A tryptophan near the N-terminus is the most distinctive residue of the site considered here, on an HNH nuclease domain-containing protein from Bacillaceae. It lies in a short strand, and the site extends from there to the following loop, a tyrosine on another strand and one face of a helix. The binder was an 86-residue minibinder. All structures and binding outcomes below were computed, and none was measured.

Target sequence: MSWFKIDGFKNRLTYFDEDTVVIEVITRDKEHCYNIMIDKHNLPKIVEAGSSVHIMNIAGKYPYAYLVFRNGNGEKILLHRFIINCPKDKVVDHFDFDTLNNRENNLKVCTFGDNSHKKRLTGVGGSKFTIANEKRTQKSGW

Starting binder: MSRFRIFELEPVTKETRRIIRLILLKVHVDPDAFDEGVRSAIELYREGKISRRLLEELIEALSFIRDSLRSGEEFQIEIRIKETRN

In the starting model, the binder's second strand paired with the target's N-terminal segment, with backbone hydrogen bonds running from binder F75 and I77 to target S2, W3 and K5. The binder's first helix placed L25 and V29 against the target helix and H28 against target F4 and Y15. Its arginines R17 and R21 formed salt bridges with target D7, and R18 with target E48. Each variant was made from the best design so far, called the parent, and compared with it. Edits always refer to binder residues.

## Variant 1: T13S and I77V

With T13S and I77V introduced, the predicted affinity of the binder for the target rose. Loop position 13 had no stable target contact as either threonine or serine. In the second strand, V77 retained the isoleucine's backbone hydrogen bonds to target W3 and K5 and its contact with F4. Valine is smaller but shares the β-branching that suits a strand. The contacts did not explain the gain, and neither edit could be credited alone. This variant became the parent.

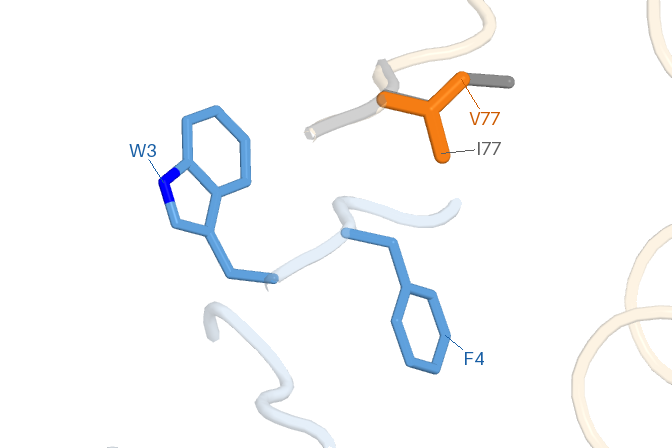
I77V beside target W3 and F4, with the old side chain in gray, the new one in orange and target residues in blue. These views use one predicted model apiece and draw its polar contacts as dashes; the discussion ignores those that don't recur across predictions.

## Variant 2: L9F and D35E

L9F and D35E may render the binder about as potent at binding the target as the parent, according to the prediction. Position 9, in the first strand, and position 35, in the second helix, had no lasting target contact before or after. Backbone hydrogen bonds appeared elsewhere, from binder H28 to target Y15 and from binder I79 to target K5, without evident benefit. The parent was kept.

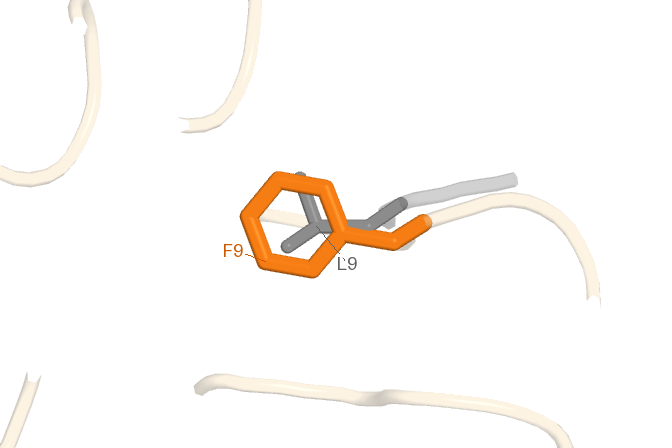
L9F, with no target residue near enough to be drawn.

## Variant 3: H28D and Q76D

H28D with Q76D was predicted to bind far more loosely than the parent. H28 had rested against target F4 and I6 and hydrogen-bonded to Y15, while Q76 had lain against W3 and bonded to the backbone of M1. The variant could not be placed reliably on the target, so its contacts are unknown. Short, charged aspartates plausibly make poor neighbors for these largely nonpolar side chains, although either edit might have been responsible. Both were discarded.

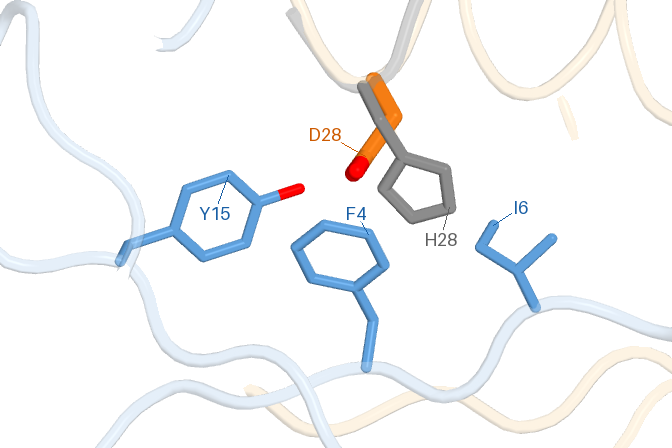
H28D with target F4, I6 and Y15, the variant superposed on the parent's pose.

## Variant 4: E74P

Relative to the parent, E74P seemed to leave predicted complex formation unaffected. E74, in the loop before the second strand, had touched target M1 and hydrogen-bonded to its backbone. Proline only grazed M1 and S2. Its rigid ring may have offset the lost interactions by stiffening the loop, or those interactions may have contributed little. The edit was not retained.

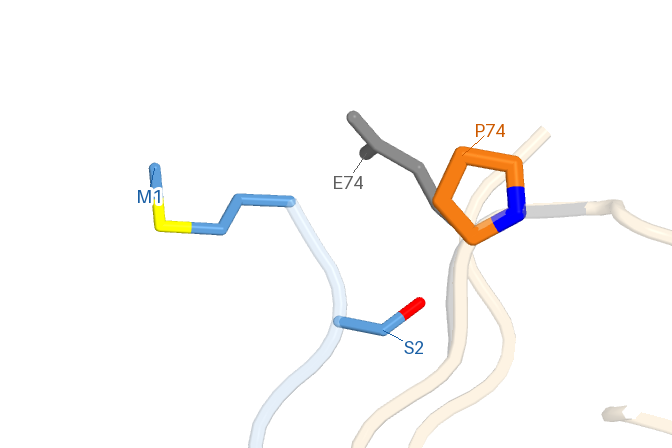
E74P next to target M1 and S2.

## Variant 5: R53K and E74P

With R53K and E74P in place, the computed affinity held steady. R53K preserved a positive charge in the third helix, where neither residue engaged the target. P74 again traded the glutamate's bond to target M1 for marginal contact with M1 and S2, and binder R21 lost touch with target V47. These losses appeared tolerable, and the parent stood.

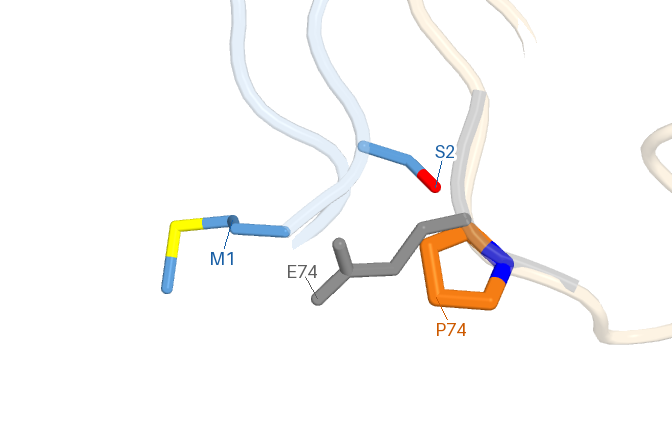
E74P alongside target M1 and S2.

## Variant 6: L22N

L22N was expected to leave the binder about as potent at binding as the parent. L22, in the first helix, had only brushed target P44 and E48, and asparagine made no persistent contact. The leucine probably covered too little of the target for a smaller, polar replacement to matter. The edit was not carried forward.

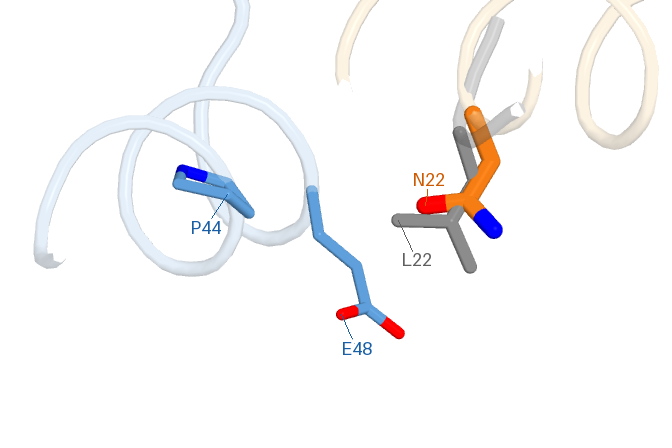
L22N near target P44 and E48.

## Variant 7: V77M

The prediction flagged V77M as probably looser than the parent. Methionine preserved the backbone hydrogen bonds to target W3 and K5 but lacked the valine's contact with F4. That loss need not have been the cause. A long, flexible, unbranched side chain may simply support this paired strand less well than a compact β-branched one. V77 was kept.

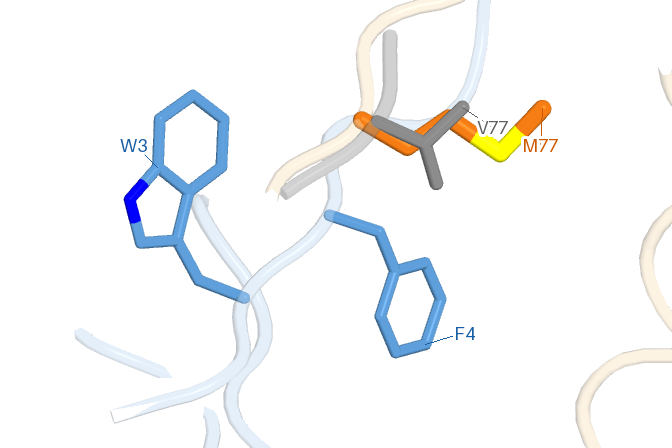
V77M beside target W3 and F4.

## Variant 8: F75N and V77E

Relative to the parent, F75N and V77E seemed to strongly disfavor complex formation in the model. F75 had lain against target S2 and Y15 and made backbone bonds to S2 and W3, while V77 had continued the pairing and touched F4. No dependable bound arrangement emerged for the variant. Removing an aromatic ring while placing a charge beside F4 probably undermined the nonpolar face of the strand, though the two effects could not be separated. Neither edit was kept.

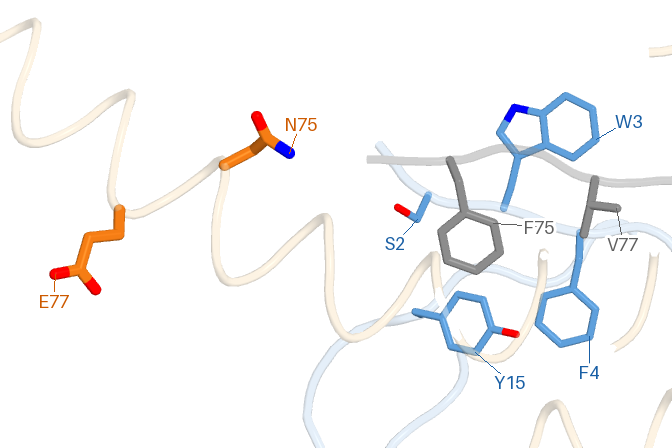
F75N and V77E with target S2, W3, F4 and Y15, the variant superposed on the parent's pose.

## Variant 9: E73L

With E73L introduced, the modelled affinity stayed about level. Glutamate and leucine alike only skimmed target S2 from this loop position, which suggested that the target offered little here for either a charged or a hydrophobic side chain. The parent was unchanged.

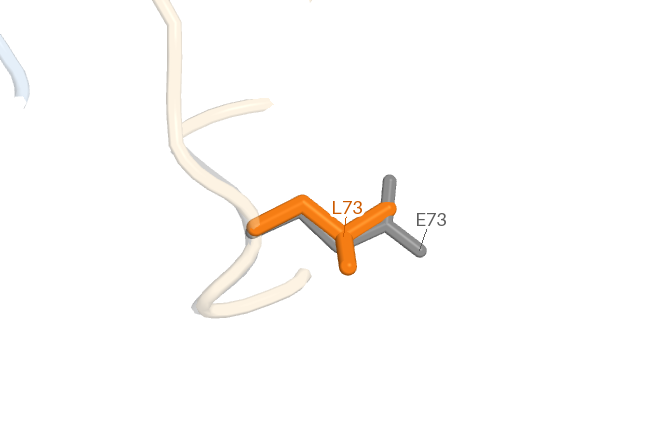
E73L, with no target residue close enough to be shown.

## Variant 10: V77I and I81F

V77I and I81F together were predicted to make the binder neither more nor less potent at binding. The restored isoleucine made the same contacts as valine with target W3, F4 and K5. Farther along the strand, F81 still touched target D7 but lacked the backbone hydrogen bond made by I81. Binder I79 gained a backbone bond to D7, which may have compensated. Neither edit was adopted.

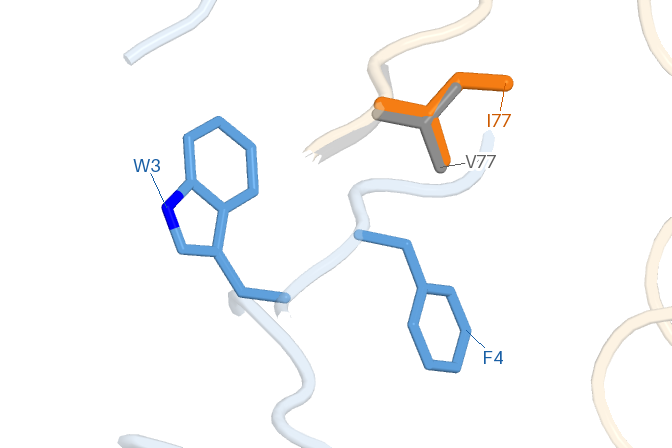
V77I beside target W3 and F4, with the parent superposed on the new pose.

## Variant 11: I42E and E74P

I42E with E74P was flagged by the prediction as probably indistinguishable from the parent. Position 42, in the second helix, had no stable target contact with either side chain, so the new charge lay outside the interface. P74 once more gave up the bond to target M1 and made only slight contact with M1 and S2. The parent was retained.

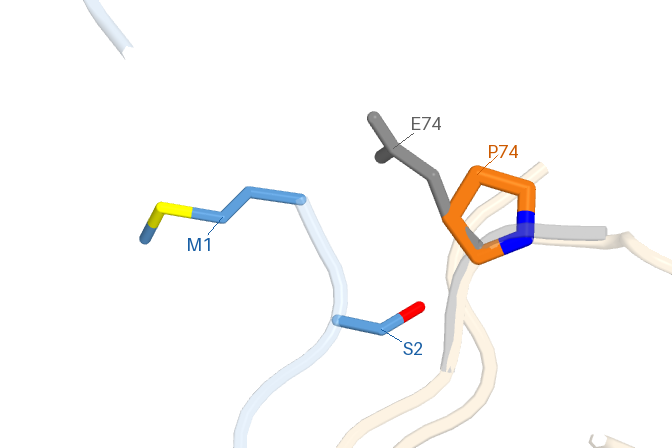
E74P near target M1 and S2.

## Variant 12: L9F and I19K

Relative to the parent, L9F and I19K seemed to favor predicted complex formation. Neither position 9 nor position 19, in the first helix, steadily contacted the target before or after. However, binder I79 gained backbone hydrogen bonds to target K5 and D7, extending the strand pairing. Any effect was presumably indirect, through the binder's own fold. L9F had brought no gain alongside D35E, but I19K was never tested alone, so the credit remained shared. This variant became the parent.

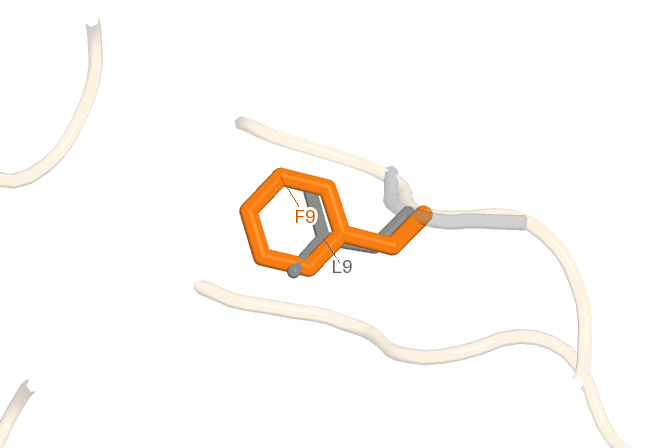
L9F, with the earlier binder superposed on the new pose and no target residue near enough to be drawn.

## Variant 13: V12T and D35E

With V12T and D35E introduced, the predicted affinity fell. Both positions, in a loop and in the second helix, remained without steady target contacts, yet the interface shifted. Binder V77 and E78 lost contact with target F4 and K5, respectively, and I81 lost its backbone bond to D7. New contacts, from binder L22 to target E48, H28 to Y15 and I79 to I6, apparently did not compensate. How such conservative edits caused this was unclear, and both were dropped.

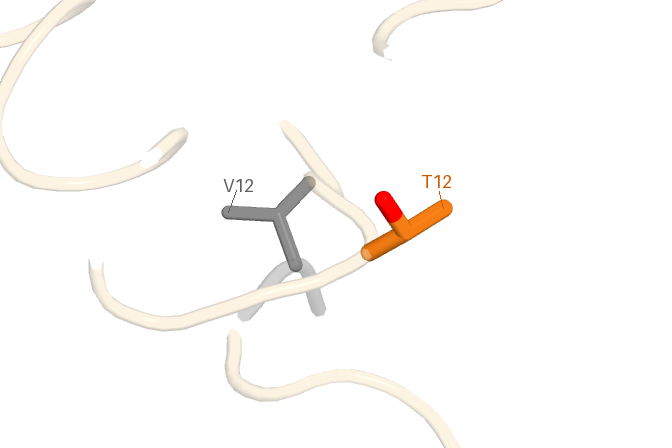
V12T, with no target residue within drawing distance.

## Variant 14: V77T

V77T may render the binder more potent at binding than the parent, as computed. Threonine, which has the shape of valine with a hydroxyl in place of one methyl, kept the backbone bonds to target W3 and K5 but no longer touched F4. Binder L25 moved from target I6 to F4, binder I79 took up I6, and binder H28 gained a backbone bond to Y15. Binder R21 lost contact with target I6 and V47. Since methionine had also lost F4, with the opposite result, a compact β-branched shape seemed more important at position 77 than that contact. The repacking may account for the gain. This variant became the parent.

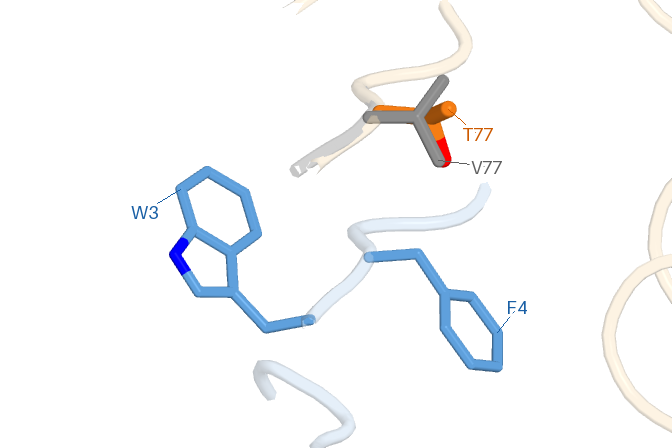
V77T beside target W3 and F4.

## Variant 15: E74L

E74L was predicted to bind more loosely than the parent. Leucine still touched target M1 but lost the hydrogen bond to its backbone. The preceding rearrangement partly reversed: binder R21 and L25 returned to target I6, R21 regained V47, and L25 left F4. Binder I79 lost both its contact with I6 and its backbone bond to D7. Proline had shed the M1 bond without penalty in an earlier parent, so these wider shifts were the likelier explanation. E74 was kept.

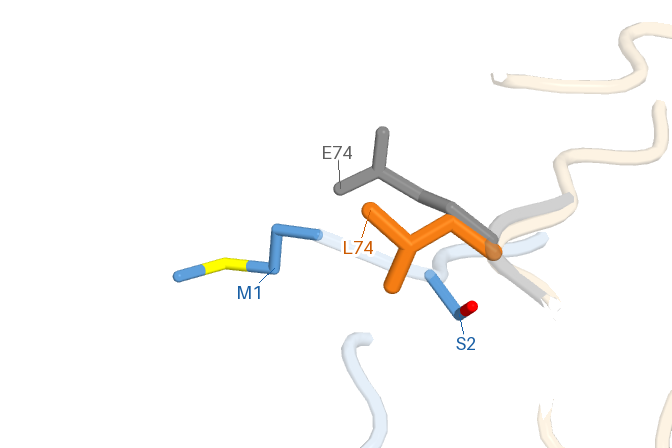
E74L next to target M1 and S2.

## Variant 16: I81R

Relative to the parent, I81R seemed to greatly disfavor modelled complex formation. I81 had rested against target D7 and made a backbone hydrogen bond to it, whereas the variant yielded no trustworthy complex. Although arginine can pair with aspartate, binder R17 and R21 already engaged D7, and another positive charge may have crowded them or disturbed the strand. Phenylalanine had been tolerated here alongside V77I, consistent with a preference for a nonpolar residue. The edit was discarded.

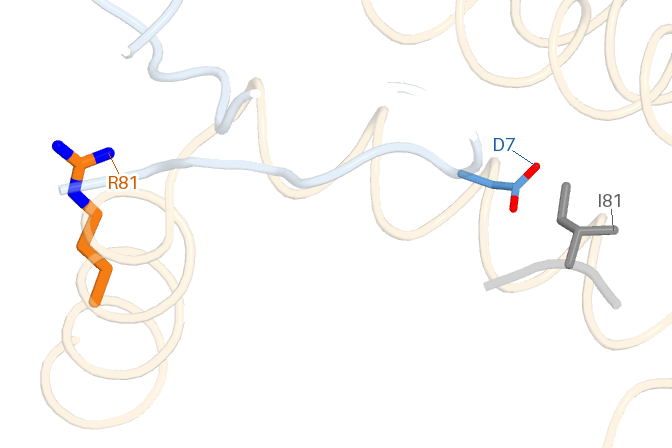
I81R with target D7, the variant superposed on the parent's pose.

## The best design and the target's preferences

Variant 14 was the best design overall. It differed from the start by L9F, T13S, I19K and I77T, had a confidently modelled interface, and was predicted to bind far better.

Final binder: MSRFRIFEFEPVSKETRRKIRLILLKVHVDPDAFDEGVRSAIELYREGKISRRLLEELIEALSFIRDSLRSGEEFQTEIRIKETRN

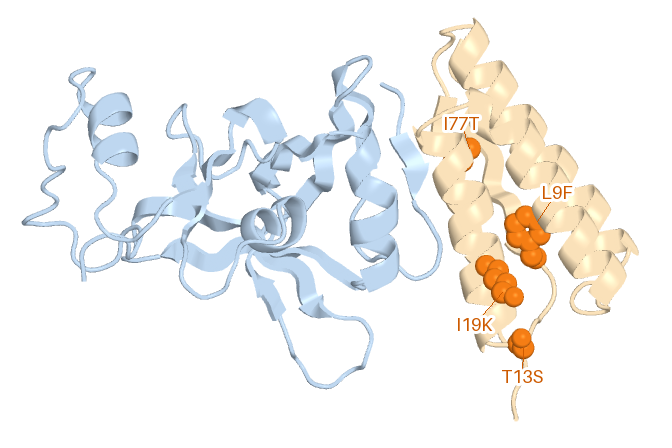
The final complex, with the target in pale blue, the binder in pale orange and the side chains that differ from the start as orange spheres.

The predictions favored a binder strand paired along target S2 to D7 through the backbones of F75, T77, I79 and I81. They favored a compact β-branched residue at position 77, with threonine preferred to valine, and a nonpolar residue at position 81. Binder F75 against target Y15, Q76 against W3 and H28 against F4 and Y15 appeared worth preserving, although they were altered only in double edits. Hydrophobic L25 and V29 covered the target helix around L43 and P44, while R17, R21 and R18 met target D7 and E48; these were features of the final model that no edit tested.

The predictions disfavored methionine at 77, leucine at 74, arginine at 81, and the pairs H28D with Q76D and F75N with V77E. All the largest predicted losses involved a new charge at a position already in contact with the target. Peripheral positions such as 22 and 73 were tolerant, but edits away from the interface accompanied both gains and losses, and are best judged by whether the strand pairing and its surrounding contacts survive.